A binder that lies across an exposed β-sheet must displace water from a surface where oily and charged side chains sit side by side. That is the problem posed by the chaperone NapD from Aeromonadaceae, approached here with a helical minibinder of 64 residues. All structures and outcomes below are computed predictions, and none comes from an experiment.

The target sequence: MTEHEWHVASLVVYCRPEHMQAAMDAITRLEGVEVPVSSDQGKLVVAIEGPSKRGVVDAIDRIALLDGILSTTLIYHEFAELEAGEEQQ

The starting binder: SSPEEDARREMLKEELLKLAAIIPALAKLVRKLKEEGLPEGLFQKVAGKREGAMREYKRVEAKL

Co-folded model of the target and the binder:
């Protein structure tokens, strides 16, 4: 089964500072997820990618449930259609 | 500093944070489109969005 879309999203996550390292560790274990920006004040930028909108939403939900997470704010979401270049086009 | 200047600076910092979040998401999309060998038009559109966000980041940062 070939993926036909690629989704990207980013959020700002506020986290209790004492939970921040454990939260960042858990976040970066999620497939297609990274934390490109963080501060010692518990402010995280999280970037997510994957083949479906559902997968992105599921990742956001899992992040929001981590210990010490105070809020998550979706900043950006976009997707692109991936064309199968070997087909009749 | 005045309360008005403090509020202005906080608004600018919030805008920078949003741009700092947008840029890496676009970078992931640019990378994926390049890996898939997708049409140059779509790639250039998304790459242009990333470049524009980077310019806006610098513009807002300069106001601090």
């Amino acid at each position: 089964m070939t993926e036909h879309e690629w989704h990207v999203a980013s959020l700002v996550v506020y986290c209790r500072p004492e939970h921040m390292q454990a939260a960042m560790d858990a976040i970066t274990r999620l497939e297609g997820v990274e934390v490109p920006v963080s501060s010692d004040q518990g402010k995280l930028v999280v970037a997510i990618e994957g083949p479906s909108k559902r997968g992105v939403v599921d990742a956001i939900d899992r992040i929001a449930l981590l210990d010490g997470i105070l809020s998550t704010t979706l900043i950006y979401h976009e997707f692109a259609e991936l064309e199968a270049g070997e087909e009749q086009q | 500093s005045s309360p008005e200047e403090d509020a202005r600076r906080e608004m600018l910092k919030e805008e920078l944070l949003k741009l700092a979040a947008i840029i890496p998401a676009l970078a992931k999309l640019v990378r994926k489109l390049k890996e898939e060998g997708l049409p140059e038009g779509l790639f250039q559109k998304v790459a242009g969005k990333r470049e524009g966000a980077m310019r806006e980041y610098k513009r807002v940062e300069a106001k601090l």

Each step makes replacements in the parent, the best binder so far, and is judged against it.

## Step 1: positions 17 and 26

In the binder's first helix, Leu17 rests on target Val12 and Lys43, and Leu26 on target Tyr76. What follows from Leu17Pro with Leu26Ile?

The pair is expected to hurt badly, and the binder has no reliable placement. Proline probably disrupts the helix, though its effect cannot be separated from the isoleucine's.

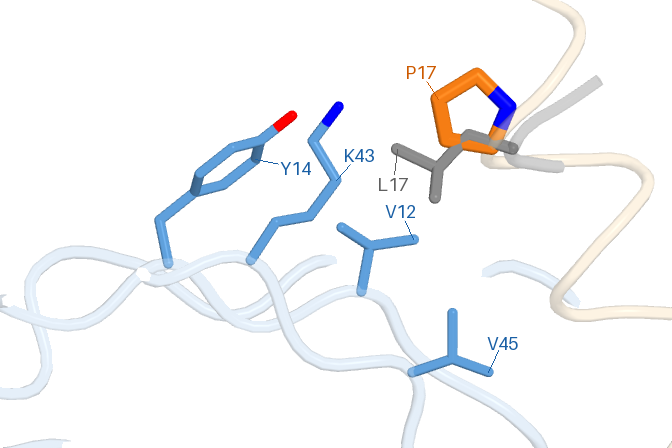
Leu17Pro is shown with the old side chain gray, the new one orange, and target Val12, Tyr14, Lys43 and Val45 blue. Here and below, any dashes link polar atoms that lie close in one sampled model; the text counts only contacts that most of the models share.

## Step 2: position 38

Leu38, in the binder's loop, only grazes target Leu82. How does Leu38Met fare?

It is expected to help, and joins the parent. Met38 settles against Leu82, probably because its longer, unbranched side chain reaches farther.

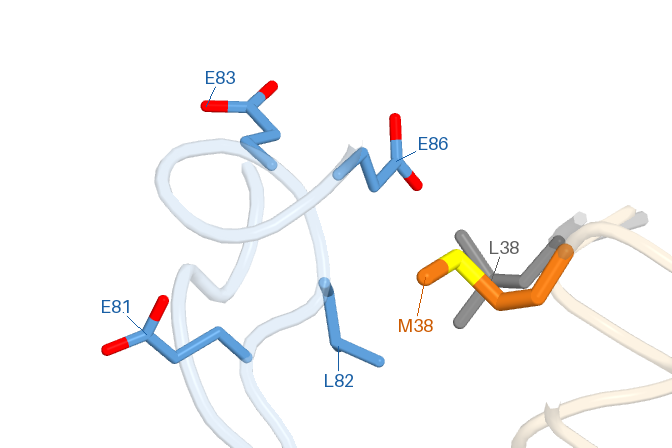
Leu38Met appears beside target Glu81, Leu82 and Glu83.

## Step 3: positions 17 and 24

Binder Leu17 touches target Val12, while Pro24, farther along the helix, meets target Pro36. What about Leu17Asn with Pro24Lys?

Together they are expected to hurt greatly, leaving no dependable pose. Both put polar groups against nonpolar partners, so either could be responsible.

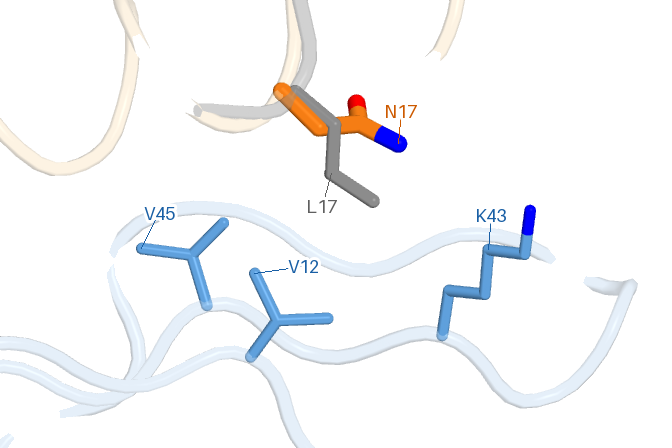
Leu17Asn is laid onto the parent's pose near target Val12, Lys43 and Val45.

## Step 4: position 38

Binder Met38 leans on target Leu82. What does Met38Glu do?

Little change is expected, so methionine stays. Glu38 retains the Leu82 contact and hydrogen-bonds to the backbone of target Glu83, but repulsion between the two glutamates may cancel that gain.

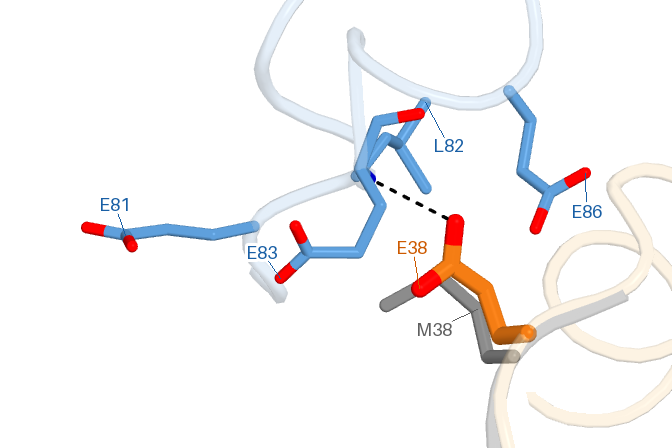
Met38Glu is drawn with target Leu82, Glu83 and Glu86.

## Step 5: position 32

Late in the first helix, binder Lys32 lies against target Trp6. How does Lys32Val compare?

This replacement is expected to hurt severely, and the binder's position becomes uncertain. Valine may be too short to cover the ring as lysine's hydrocarbon stem can, and it is less suited to helices.

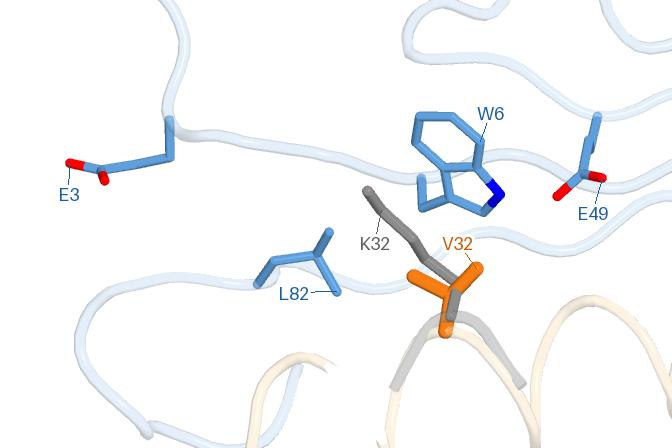
Lys32Val is shown near target Trp6, Glu49 and Leu82.

## Step 6: positions 21 and 25

At mid-helix, binder Ala21 makes a backbone hydrogen bond with target Ser10 and touches target Val45 and Ile75. Binder Ala25 meets target Val8. What comes of Ala21Tyr with Ala25Tyr?

The combination is expected to hurt badly. No trustworthy arrangement emerges, plausibly because one or both rings cannot fit where the helix runs close to the sheet.

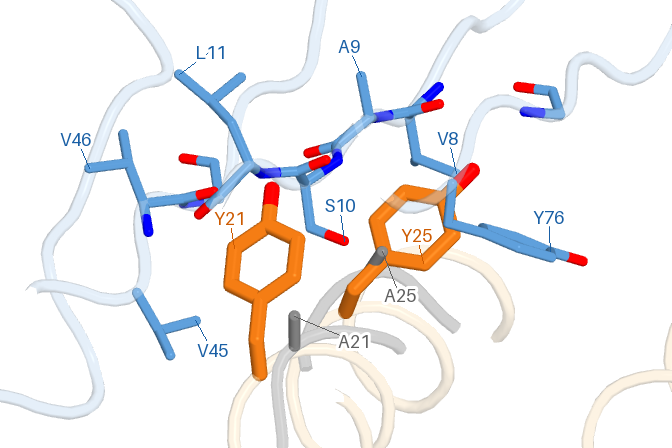
Ala21Tyr and Ala25Tyr are overlaid on the parent's pose among target Val8, Ser10, Val45 and Tyr76.

## Step 7: position 22

Ile22, in the binder's first helix, contacts both target Ile75 and Tyr76. What is the effect of Ile22Trp?

It is expected to hurt a great deal. Trp22 keeps Tyr76 but loses Ile75, and new contacts from binder Leu17 to target Lys43 and Val45 do not compensate. The broad ring seems unable to fit both partners.

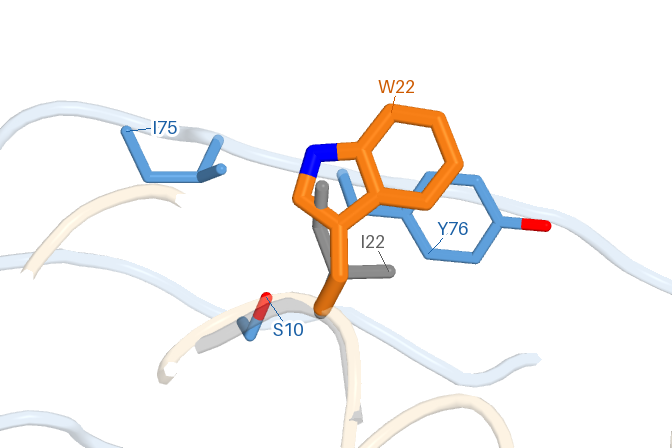
Ile22Trp appears with target Ser10, Ile75 and Tyr76.

## Step 8: positions 17 and 26

Binder Leu17 sits on target Val12, and binder Leu26 on target Tyr76. Where does Leu17Ile with Leu26His lead?

These replacements are expected to hurt greatly. Yet Ile17 keeps Val12 and adds target Lys43, His26 hydrogen-bonds to Tyr76, and binder Ala25 also reaches that tyrosine. The contacts do not explain the result, nor can either replacement be singled out.

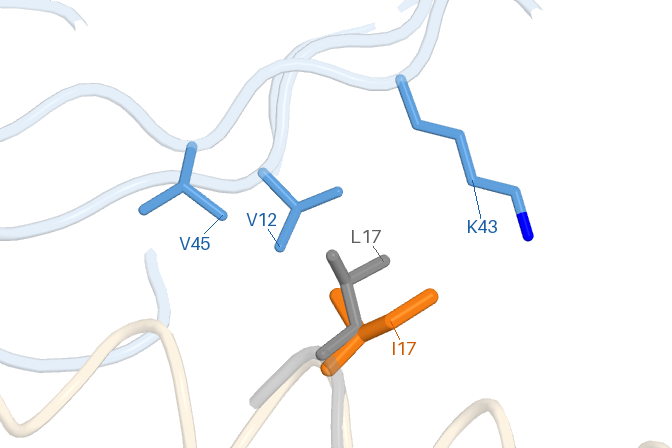
Leu17Ile is drawn beside target Val12, Lys43 and Val45.

## Step 9: position 32

Binder Lys32 rests against target Trp6. What happens with Lys32Arg, which preserves the charge?

Arginine is expected to hurt, though less than valine. It still touches Trp6, and binder Glu36 is no longer near the like charge of target Glu3, so the contacts offer no clear cause. Positive charge alone appears insufficient.

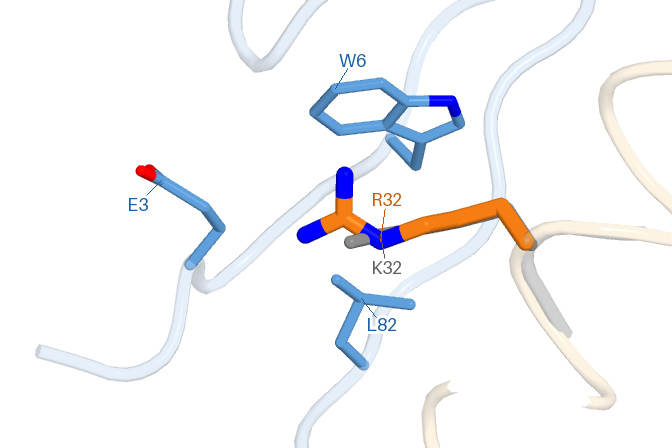
Lys32Arg is shown with target Glu3, Trp6 and Leu82.

## Step 10: position 22

Binder Ile22 spans target Ile75 and Tyr76. How does its isomer perform in Ile22Leu?

The swap is expected to hurt severely. Like tryptophan, leucine holds Tyr76 and loses Ile75. Since volume is unchanged, the position of isoleucine's branch probably matters.

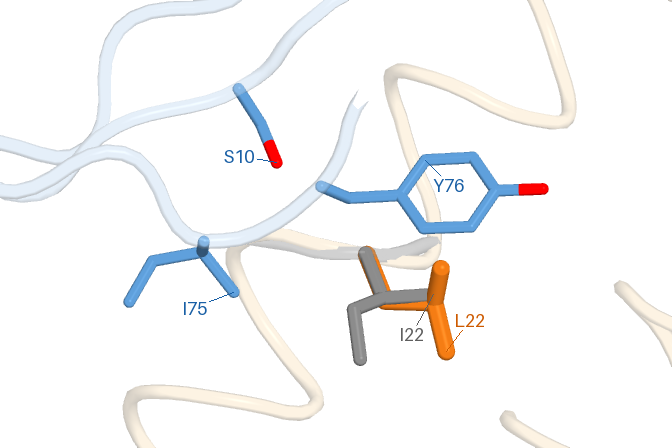
Ile22Leu appears near target Ser10, Ile75 and Tyr76.

## Step 11: position 28

From the first helix, binder Lys28 forms salt bridges with target Glu34 and Glu49 and touches target Ala47. What does Lys28Leu bring?

Leucine is expected to help and is carried forward. It lies against Ala47 and Glu49, with both salt bridges gone. Exposed ion pairs compete with water and may be worth less here than a compact, less flexible side chain.

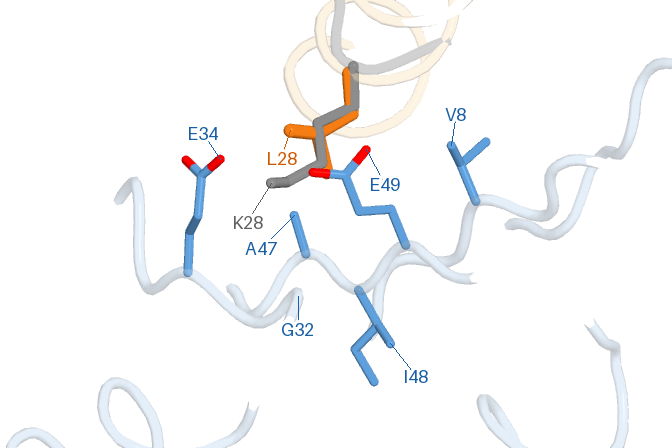
Lys28Leu is drawn with target Glu34, Ala47 and Glu49.

## Step 12: positions 21 and 28

Binder Ala21 meets target Ser10, Val45 and Ile75, while binder Leu28 touches target Ala47 and Glu49. How does Ala21Trp with Leu28Asn turn out?

The pair is expected to hurt badly, with no convincing placement on the target. Crowding at position 21 would agree with the tyrosine variant, although asparagine, a poor helix former, may contribute.

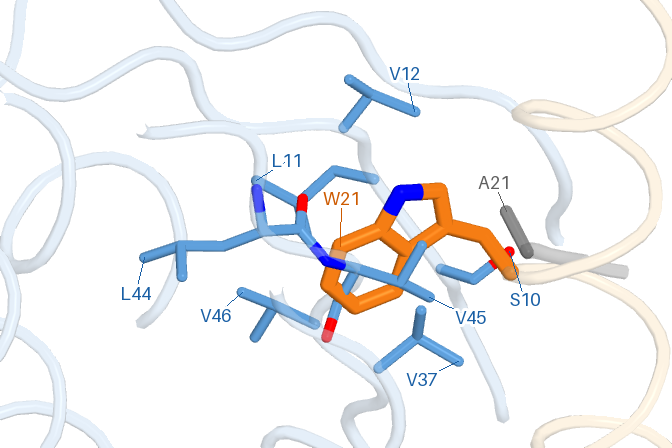
Ala21Trp is laid onto the parent's pose near target Ser10, Val12 and Val45.

## Step 13: positions 24 and 42

Binder Pro24 contacts target Pro36, and Leu42, in the binder's second helix, just brushes target Glu81. What results from Pro24Ile with Leu42Ala?

This combination is expected to help, and both replacements enter the parent. Ile24 keeps Pro36, while Ala42 has no lasting target contact. Binder Glu14 gains a hydrogen bond to target Tyr14, and binder Leu17 reaches target Val45. Binder Ala25 trades target Val8 for Tyr76, and binder Leu28 leaves target Ala47. Removing proline may let the helix reseat itself, but neither replacement is tested alone.

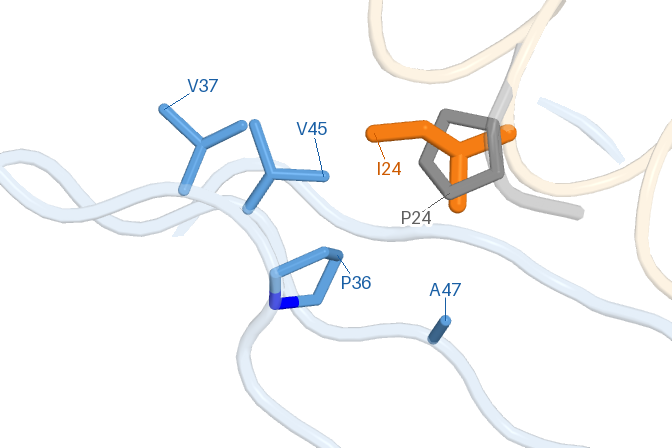
Pro24Ile is shown beside target Pro36, Val37 and Val45.

## Step 14: positions 32 and 38

Binder Lys32 and Met38 lie on target Trp6 and Leu82, respectively. What of Lys32Leu with Met38Val?

They are expected to hurt. Leu32 touches both Trp6 and Leu82, but Val38 loses steady contact. Binder Leu29 and Leu33 leave target Ala80, although binder Ile24 and Leu28 gain target Val45 and Val8, respectively. A looser fit near Ala80 may be the cost, and either replacement could cause it.

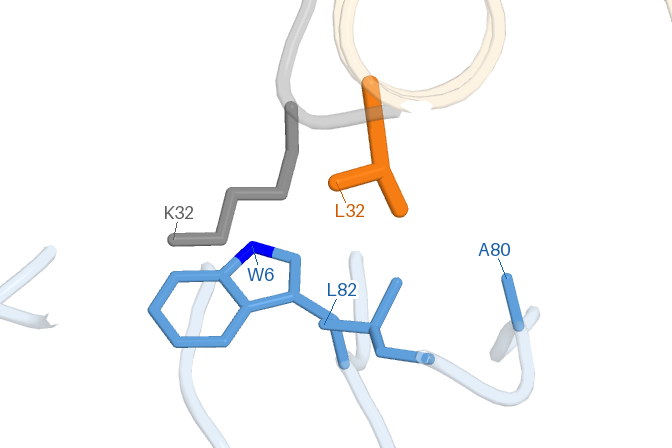
Lys32Leu appears with target Trp6, Ala80 and Leu82.

## Step 15: position 28

Binder Leu28 now touches target Glu49. How does Leu28His compare?

It is expected to make little difference, so leucine remains. His28 hydrogen-bonds to target Glu34 and Glu49, and binder Leu29 gains target Trp6. The new bonds may only repay the cost of stripping water from these polar groups.

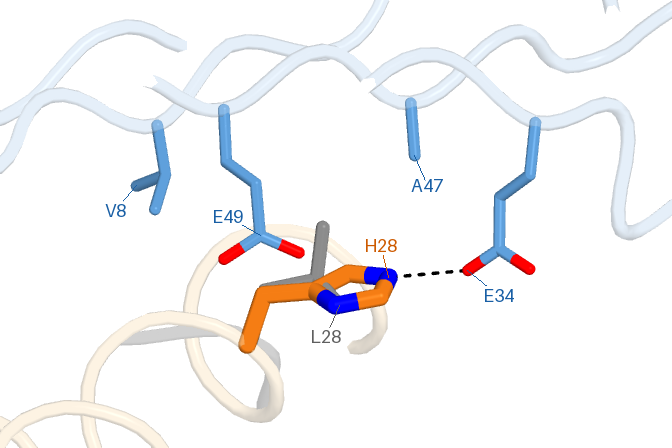
Leu28His is drawn near target Glu34, Ala47 and Glu49.

## Step 16: positions 53 and 54

Ala53 and Met54, in the binder's second helix, have no consistent target partners. What do Ala53Val and Met54Lys do?

The pair is expected neither to help nor to hurt, and the parent stands. Neither new side chain engages the target, which probably explains the tolerance.

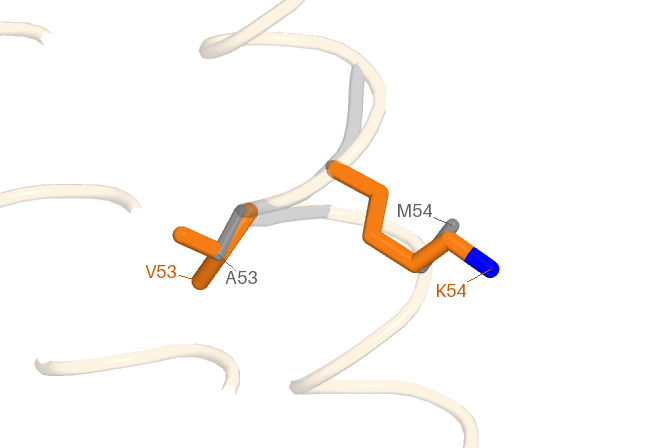
Ala53Val and Met54Lys are shown with no target residue near enough to draw.

## What NapD asks of a binder

The best design carries Pro24Ile, Lys28Leu, Leu38Met and Leu42Ala. It is predicted to be far better than the start, with a confidently modelled interface.

Its sequence: SSPEEDARREMLKEELLKLAAIIIALALLVRKLKEEGMPEGAFQKVAGKREGAMREYKRVEAKL

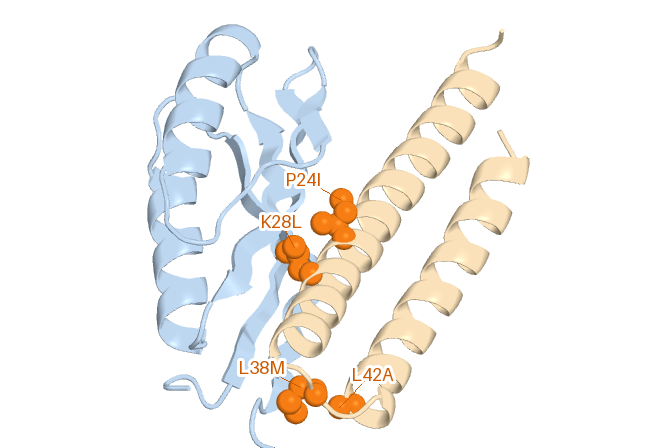
The whole complex shows the target in pale blue and the binder in pale orange, with side chains that differ from the start as orange spheres.

The predictions favor a helix with a closely fitted, mostly nonpolar face against the sheet. Binder Leu17 covers target Val12, Lys43 and Val45, binder Ile22 spans target Ile75 and Tyr76, and binder Leu26 adds to the Tyr76 contact. Isoleucine at 22 is the clearest shape preference. Leucines at 17 and 26, small alanines at 21 and 25, and isoleucine at 24 are also favored, though only on the evidence of paired replacements.

Farther along the binder, the predictions favor leucine or histidine over lysine at 28, lysine at 32 against target Trp6, and a long side chain such as methionine or glutamate at 38 to reach target Leu82. Binder Arg31 and Lys49 keep salt bridges to target Glu49 and Glu78, respectively, but their value is untested.

The same predictions argue against bulky rings where helix and sheet come closest, proline within the contacting helix, and polar groups in place of its leucines at 17 and 26. Even a conservative replacement deserves caution at 22 or 32.